User: Here is the target, a DUF3806 domain-containing protein from Armatimonadota: MKLSLDNIADYADTLVLQVQGGGRTLDYSEASIATLEDLLRVSDELLRSDNFPDAQRNLVVFYNGCYLGEVLSRNLIGVWRFDDNWYDSRIVFPYQGGGIQIQPFHKLFRRVTEGPEENDLVAYYEGLKTRIEGDSIGGDSTVSEDPAPGPE

And the starting design, a 66-residue minibinder: MDEKRERAALRLLIQRGYAAMDINDKEAMEELLRLTKDFAEKTENPRFKKVAENFIRYLEKFMKEQ

Where do they meet?

Reply: Binder helices 1 and 3 cover the target's nonpolar Ile77, Val79 and Pro94, with target Arg81, Glu133 and Asp140 among the charged neighbors. Every structure and binding outcome here is a computed prediction, not a measurement. Leu5 and all residues numbered above 66 are the target's; the others named are the binder's.

User: With that as the template, what about leucine in place of Arg47, glutamine in place of Arg57 and glycine in place of Lys61?

Reply: The design ranks worse. Helix 3 loses two salt bridges, Arg47 to target Glu133 and Lys61 to Asp140, while position 57 stays marginal. Glycine may also loosen the helix.

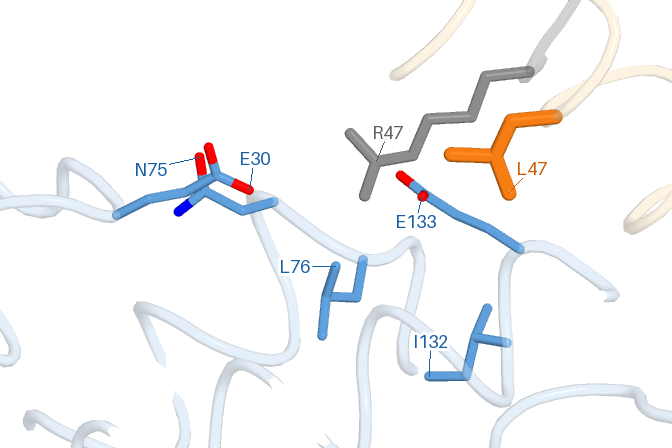
Leucine (orange) in place of Arg47 (gray), near target Leu76, Ile132 and Glu133 (blue). Throughout, dashed lines are the polar contacts of just the one model drawn; a bond that most other predictions lack is treated as absent in the text.

User: Phenylalanine in place of Arg47 and serine in place of Asn54?

Reply: This underperforms badly in silico, with no reliable placement on the target. Asn54 lies against target Pro94, Tyr95 and Gln96 and hydrogen-bonds to the Gln96 backbone. Serine may be too short for that, though neither mutation is isolated.

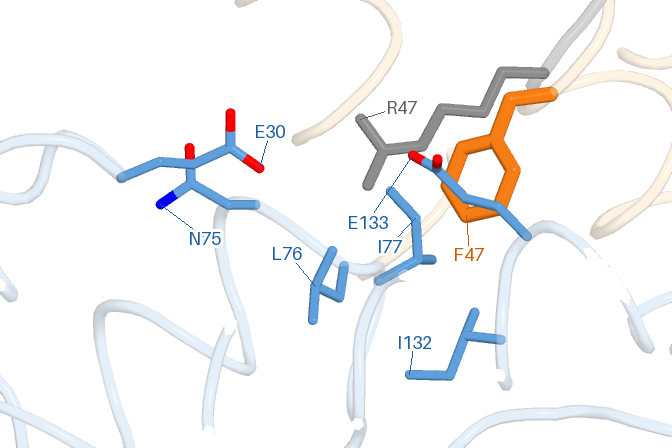
Phenylalanine in place of Arg47, near target Leu76, Ile77 and Ile132.

User: Serine in place of Arg11 and glycine in place of Lys50?

Reply: They are predicted to impair binding severely, and the pose becomes uncertain. Arg11 pairs with target Glu70 and hydrogen-bonds to Ser73 and the Gly78 backbone; Lys50 reaches the Glu133 backbone. Such small replacements probably cannot span those gaps.

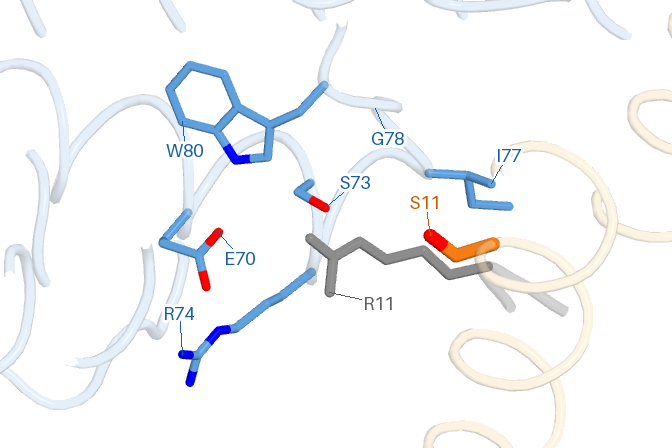
Serine in place of Arg11, near target Glu70, Ser73 and Gly78.

User: Methionine in place of Gln15, leucine in place of Phe55 and leucine in place of Arg57?

Reply: The design ranks about the same, so the template stays. Met15 keeps target Leu5 but leaves Val79, Leu55 only grazes Pro94 where the ring rested, and position 57 remains peripheral. Arg11 loses its bridge to Glu70, suggesting that pairing is dispensable.

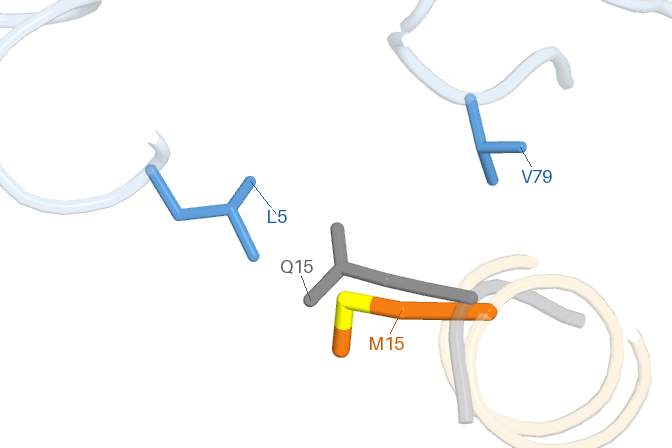
Methionine in place of Gln15, near target Leu5 and Val79.

User: Histidine in place of Arg11, isoleucine in place of Gln15 and arginine in place of Lys50?

Reply: This is predicted to improve binding and becomes the template. His11 gives up target Glu70 but keeps the hydrogen bonds, adds one to the Ser73 backbone and meets Ile77. It may also relieve repulsion from target Arg74. Arg50 forms a salt bridge with Asp135, while Ile15 merely brushes Val79. The credit cannot be divided.

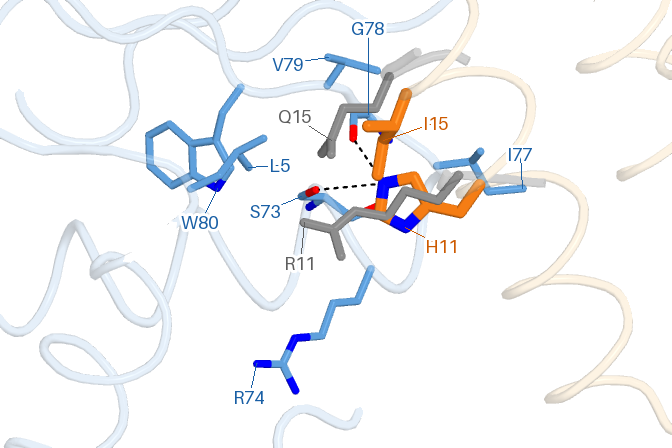
Histidine in place of Arg11 and isoleucine in place of Gln15, near target Ser73, Gly78 and Val79.

User: Leucine in place of Arg7, leucine in place of Ile14 and isoleucine in place of Arg47?

Reply: The design ranks far worse, with no dependable pose to explain why. In the template, Arg7 lies along target Asn75 and Ile77, Ile14 touches Pro94, and Arg47 pairs with Glu133.

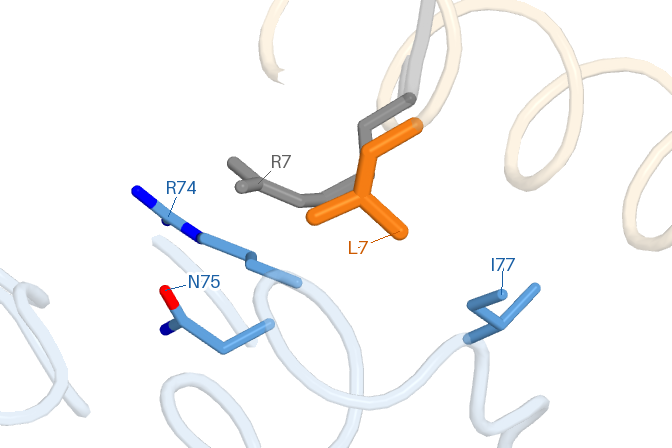
Leucine in place of Arg7, near target Asn75 and Ile77.

User: Serine in place of Arg7, valine in place of Leu10 and phenylalanine in place of Tyr18?

Reply: These helix 1 mutations are predicted to diminish binding. Val10 still meets target Ile77, and Phe18 adds Arg81 and Pro94 to the ring's contacts with Val79 and Val92. But Ser7 largely withdraws from Asn75 and Ile77, and His11 loses its bond to the Ser73 backbone, perhaps outweighing those gains.

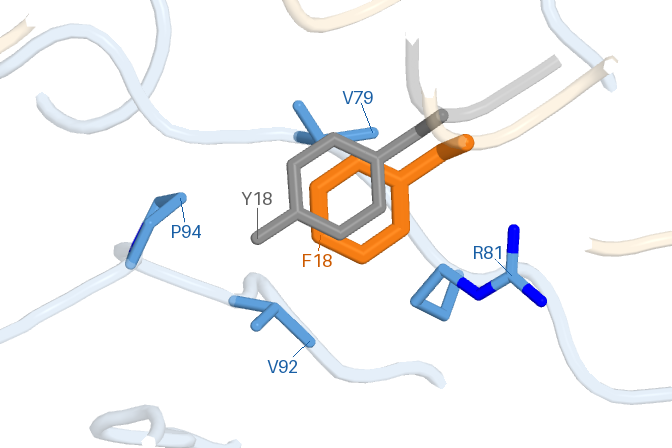
Phenylalanine in place of Tyr18, near target Val79, Arg81, Val92 and Pro94.

User: Leucine in place of Ile14 and arginine in place of Lys26?

Reply: This outperforms the template in silico and replaces it. Leu14 reaches target Val79 as well as Pro94, and Lys61 regains a salt bridge to Asp140. Arg26, on helix 2, makes no lasting target contact, so leucine's fit on the nonpolar patch is the likelier cause.

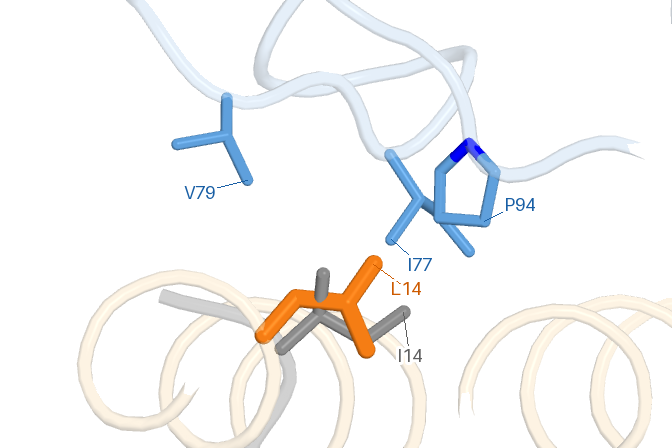
Leucine in place of Ile14, near target Val79 and Pro94.

User: Aspartate in place of Lys4, glutamine in place of Ala19 and lysine in place of Pro46?

Reply: Predicted binding is essentially unchanged, and none is kept. Positions 4 and 46 stay out of the interface, and Gln19 only just reaches target Leu5.

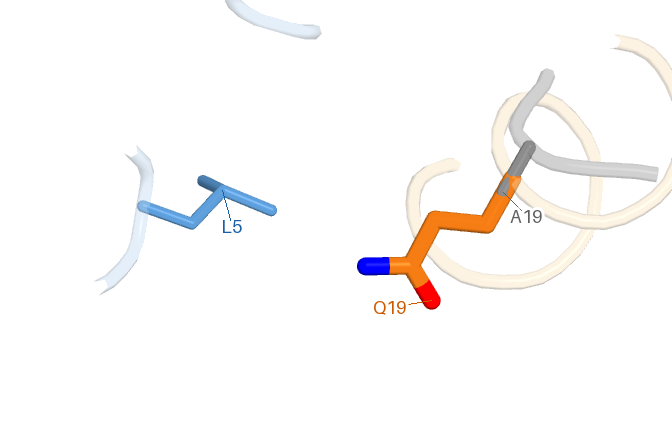
Glutamine in place of Ala19, near target Leu5.

User: Phenylalanine in place of His11, glutamate in place of Asp22 and aspartate in place of Arg47?

Reply: They are predicted to destabilize the complex greatly, leaving no trustworthy pose. Phenylalanine cannot make histidine's side-chain hydrogen bonds, Glu22 may alter the pairing with target Arg81, and Asp47 could repel Glu133. Any might contribute.

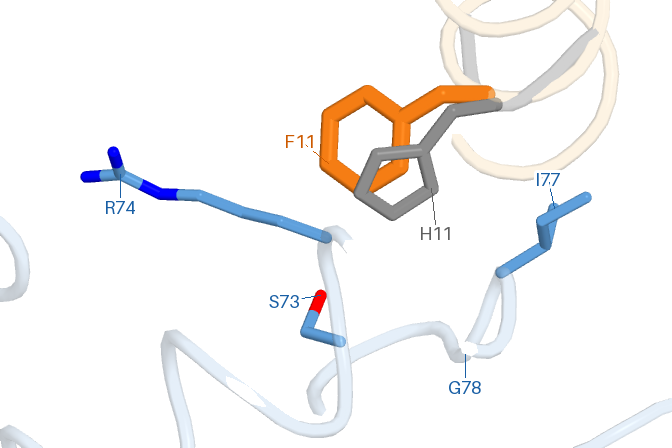
Phenylalanine in place of His11, laid onto the template's pose near target Ser73 and Gly78.

User: Isoleucine in place of Leu14, proline in place of Ile15 and glutamate in place of Tyr58?

Reply: The design ranks much worse. Ile14 keeps target Val79 and Pro94, and Pro15 meets Val79 and Arg81, but the binder shifts, taking Arg7 and Leu10 off Ile77. Proline may distort helix 1. Glu58 touches only Gly98, where tyrosine also covered Gly97.

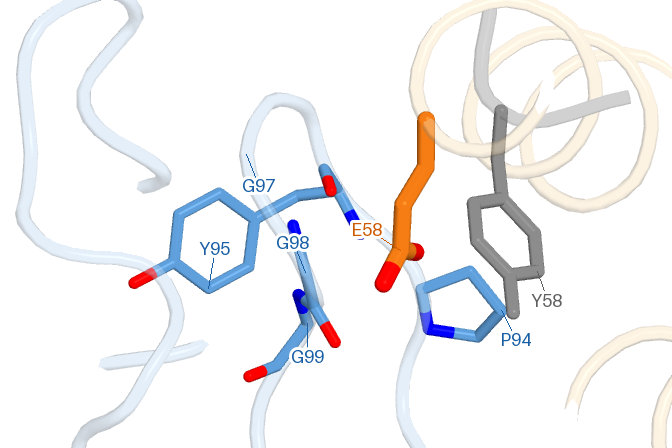
Glutamate in place of Tyr58, near target Gly97 and Gly98.

User: Tyrosine in place of Leu10 and serine in place of Arg57?

Reply: In silico, this underperforms by a wide margin. Tyr10 still contacts target Ile77, but Val51 loses it, possibly displaced by the ring. Ser57 falls short of Gln96 and Gly97, which Arg57 rests against in this template.

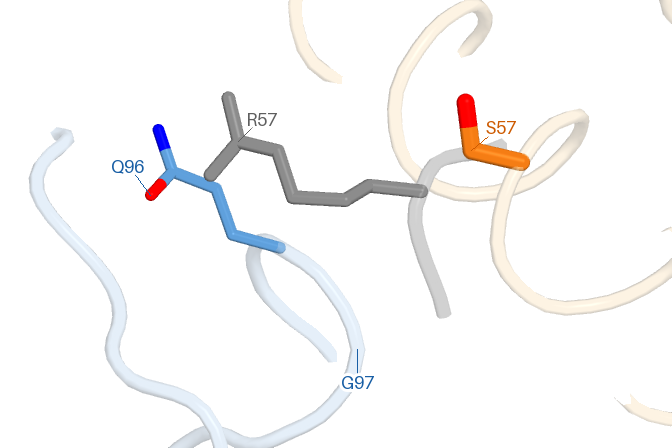
Serine in place of Arg57, near target Gln96 and Gly97.

User: Tyrosine in place of Leu14, valine in place of Phe48 and lysine in place of Arg50?

Reply: These are predicted to diminish binding sharply, and the binder's placement is unresolved. Tyrosine may crowd target Val79 and Pro94, while valine may cover Ile77 less well than phenylalanine. Lys50, present at the start, seems less suspect.

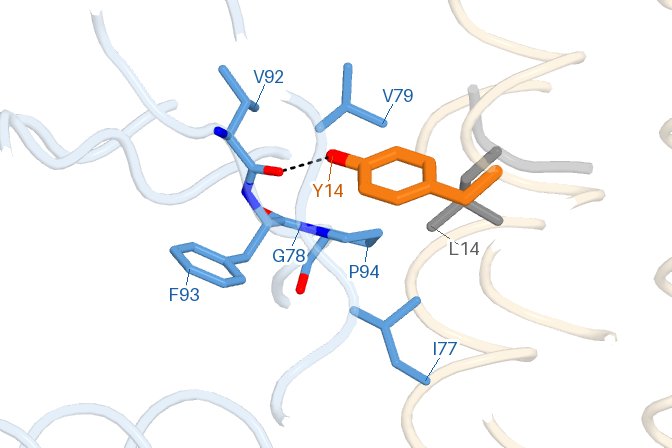
Tyrosine in place of Leu14, near target Ile77, Val79 and Pro94.

User: Isoleucine in place of Leu10, glutamate in place of Arg50 and methionine in place of Arg57?

Reply: The design ranks roughly level with the template, which stays. Ile10 preserves contact with target Ile77, as Met57 does with Gln96 and Gly97. Target Glu133 loses both its backbone hydrogen bond from position 50 and its salt bridge with Arg47, so neither appears essential.

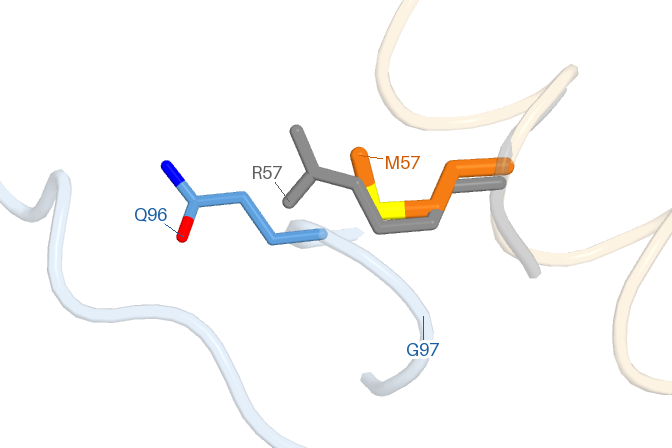
Methionine in place of Arg57, near target Gln96 and Gly97.

User: Tryptophan in place of Val51, methionine in place of Asn54 and asparagine in place of Arg57?

Reply: They are predicted to impair binding heavily. Trp51 spreads beyond target Ile77 to Leu76, Tyr95, Ile132 and Glu133, but Met54 lacks the Gln96 backbone bond, Asn57 disengages, and Lys61 loses its salt bridge. The added bulk may pry helix 3 away.

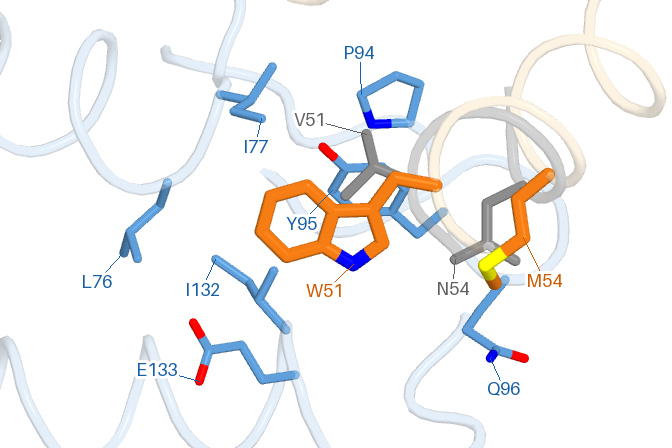
Methionine in place of Asn54 and tryptophan in place of Val51, near target Ile77, Tyr95 and Gln96.

User: Valine in place of Phe39, lysine in place of Pro46 and phenylalanine in place of Arg47?

Reply: This is predicted to stabilize the complex and becomes the template. Arg47 paired with target Glu133 but sat near positive Lys129; Phe47 instead nestles against Leu76, Ile77, Ile132 and Glu133. Positions 39 and 46 have no persistent target contact, so the ring probably drives the gain. That points to Ser54 in the earlier Phe47 design, although the template differed.

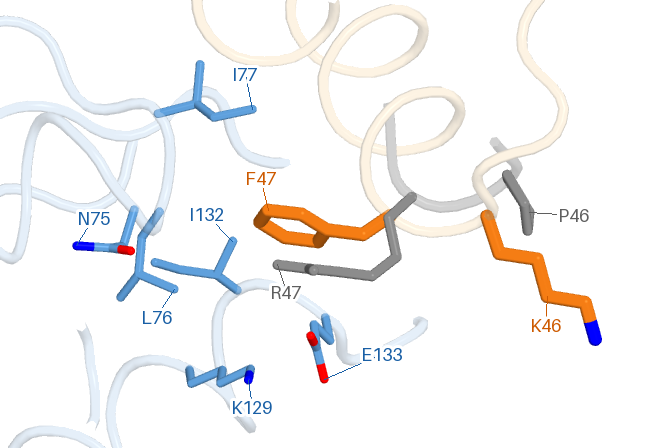
Phenylalanine in place of Arg47 and lysine in place of Pro46, with target Leu76, Ile77, Ile132 and Glu133.

User: Which design is best overall?

Reply: That last one, which ranks far better than the start and has a confidently predicted interface. It carries His11, Leu14, Ile15, Arg26, Val39, Lys46, Phe47 and Arg50: MDEKRERAALHLLLIRGYAAMDINDREAMEELLRLTKDVAEKTENKFFKRVAENFIRYLEKFMKEQ

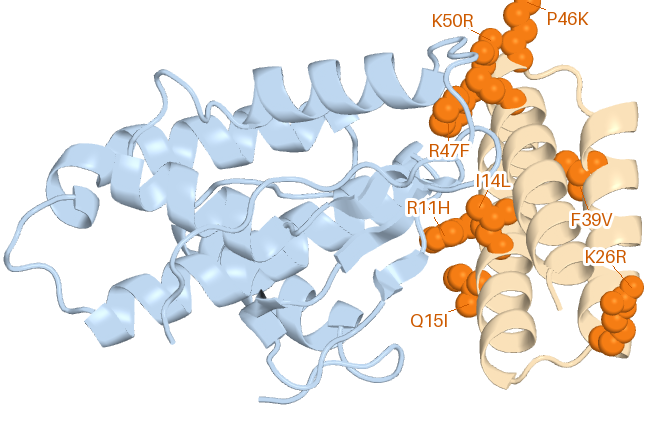
The final complex, target pale blue and binder pale orange, with side chains that differ from the start as orange spheres.

User: What does this target want from a binder?

Reply: The predictions favor a closely fitted nonpolar center: Leu10, Phe48 and Val51 around target Ile77, leucine at 14 across Val79 and Pro94, and phenylalanine at 47 beside Leu76 and Ile132. They also favor hydrogen bonds to the target backbone from His11 and Asn54, and long side chains at 7 and 57. The best design retains aromatic rings at 18 and 58, with salt bridges from Asp22 to target Arg81 and Lys61 to Asp140.

Because mutations came in groups, the warnings are inferences: avoid large rings at 10, 14 and 51, proline within helix 1, negative charge at 47, and replacements at 11 or 54 that are too short or unable to hydrogen-bond.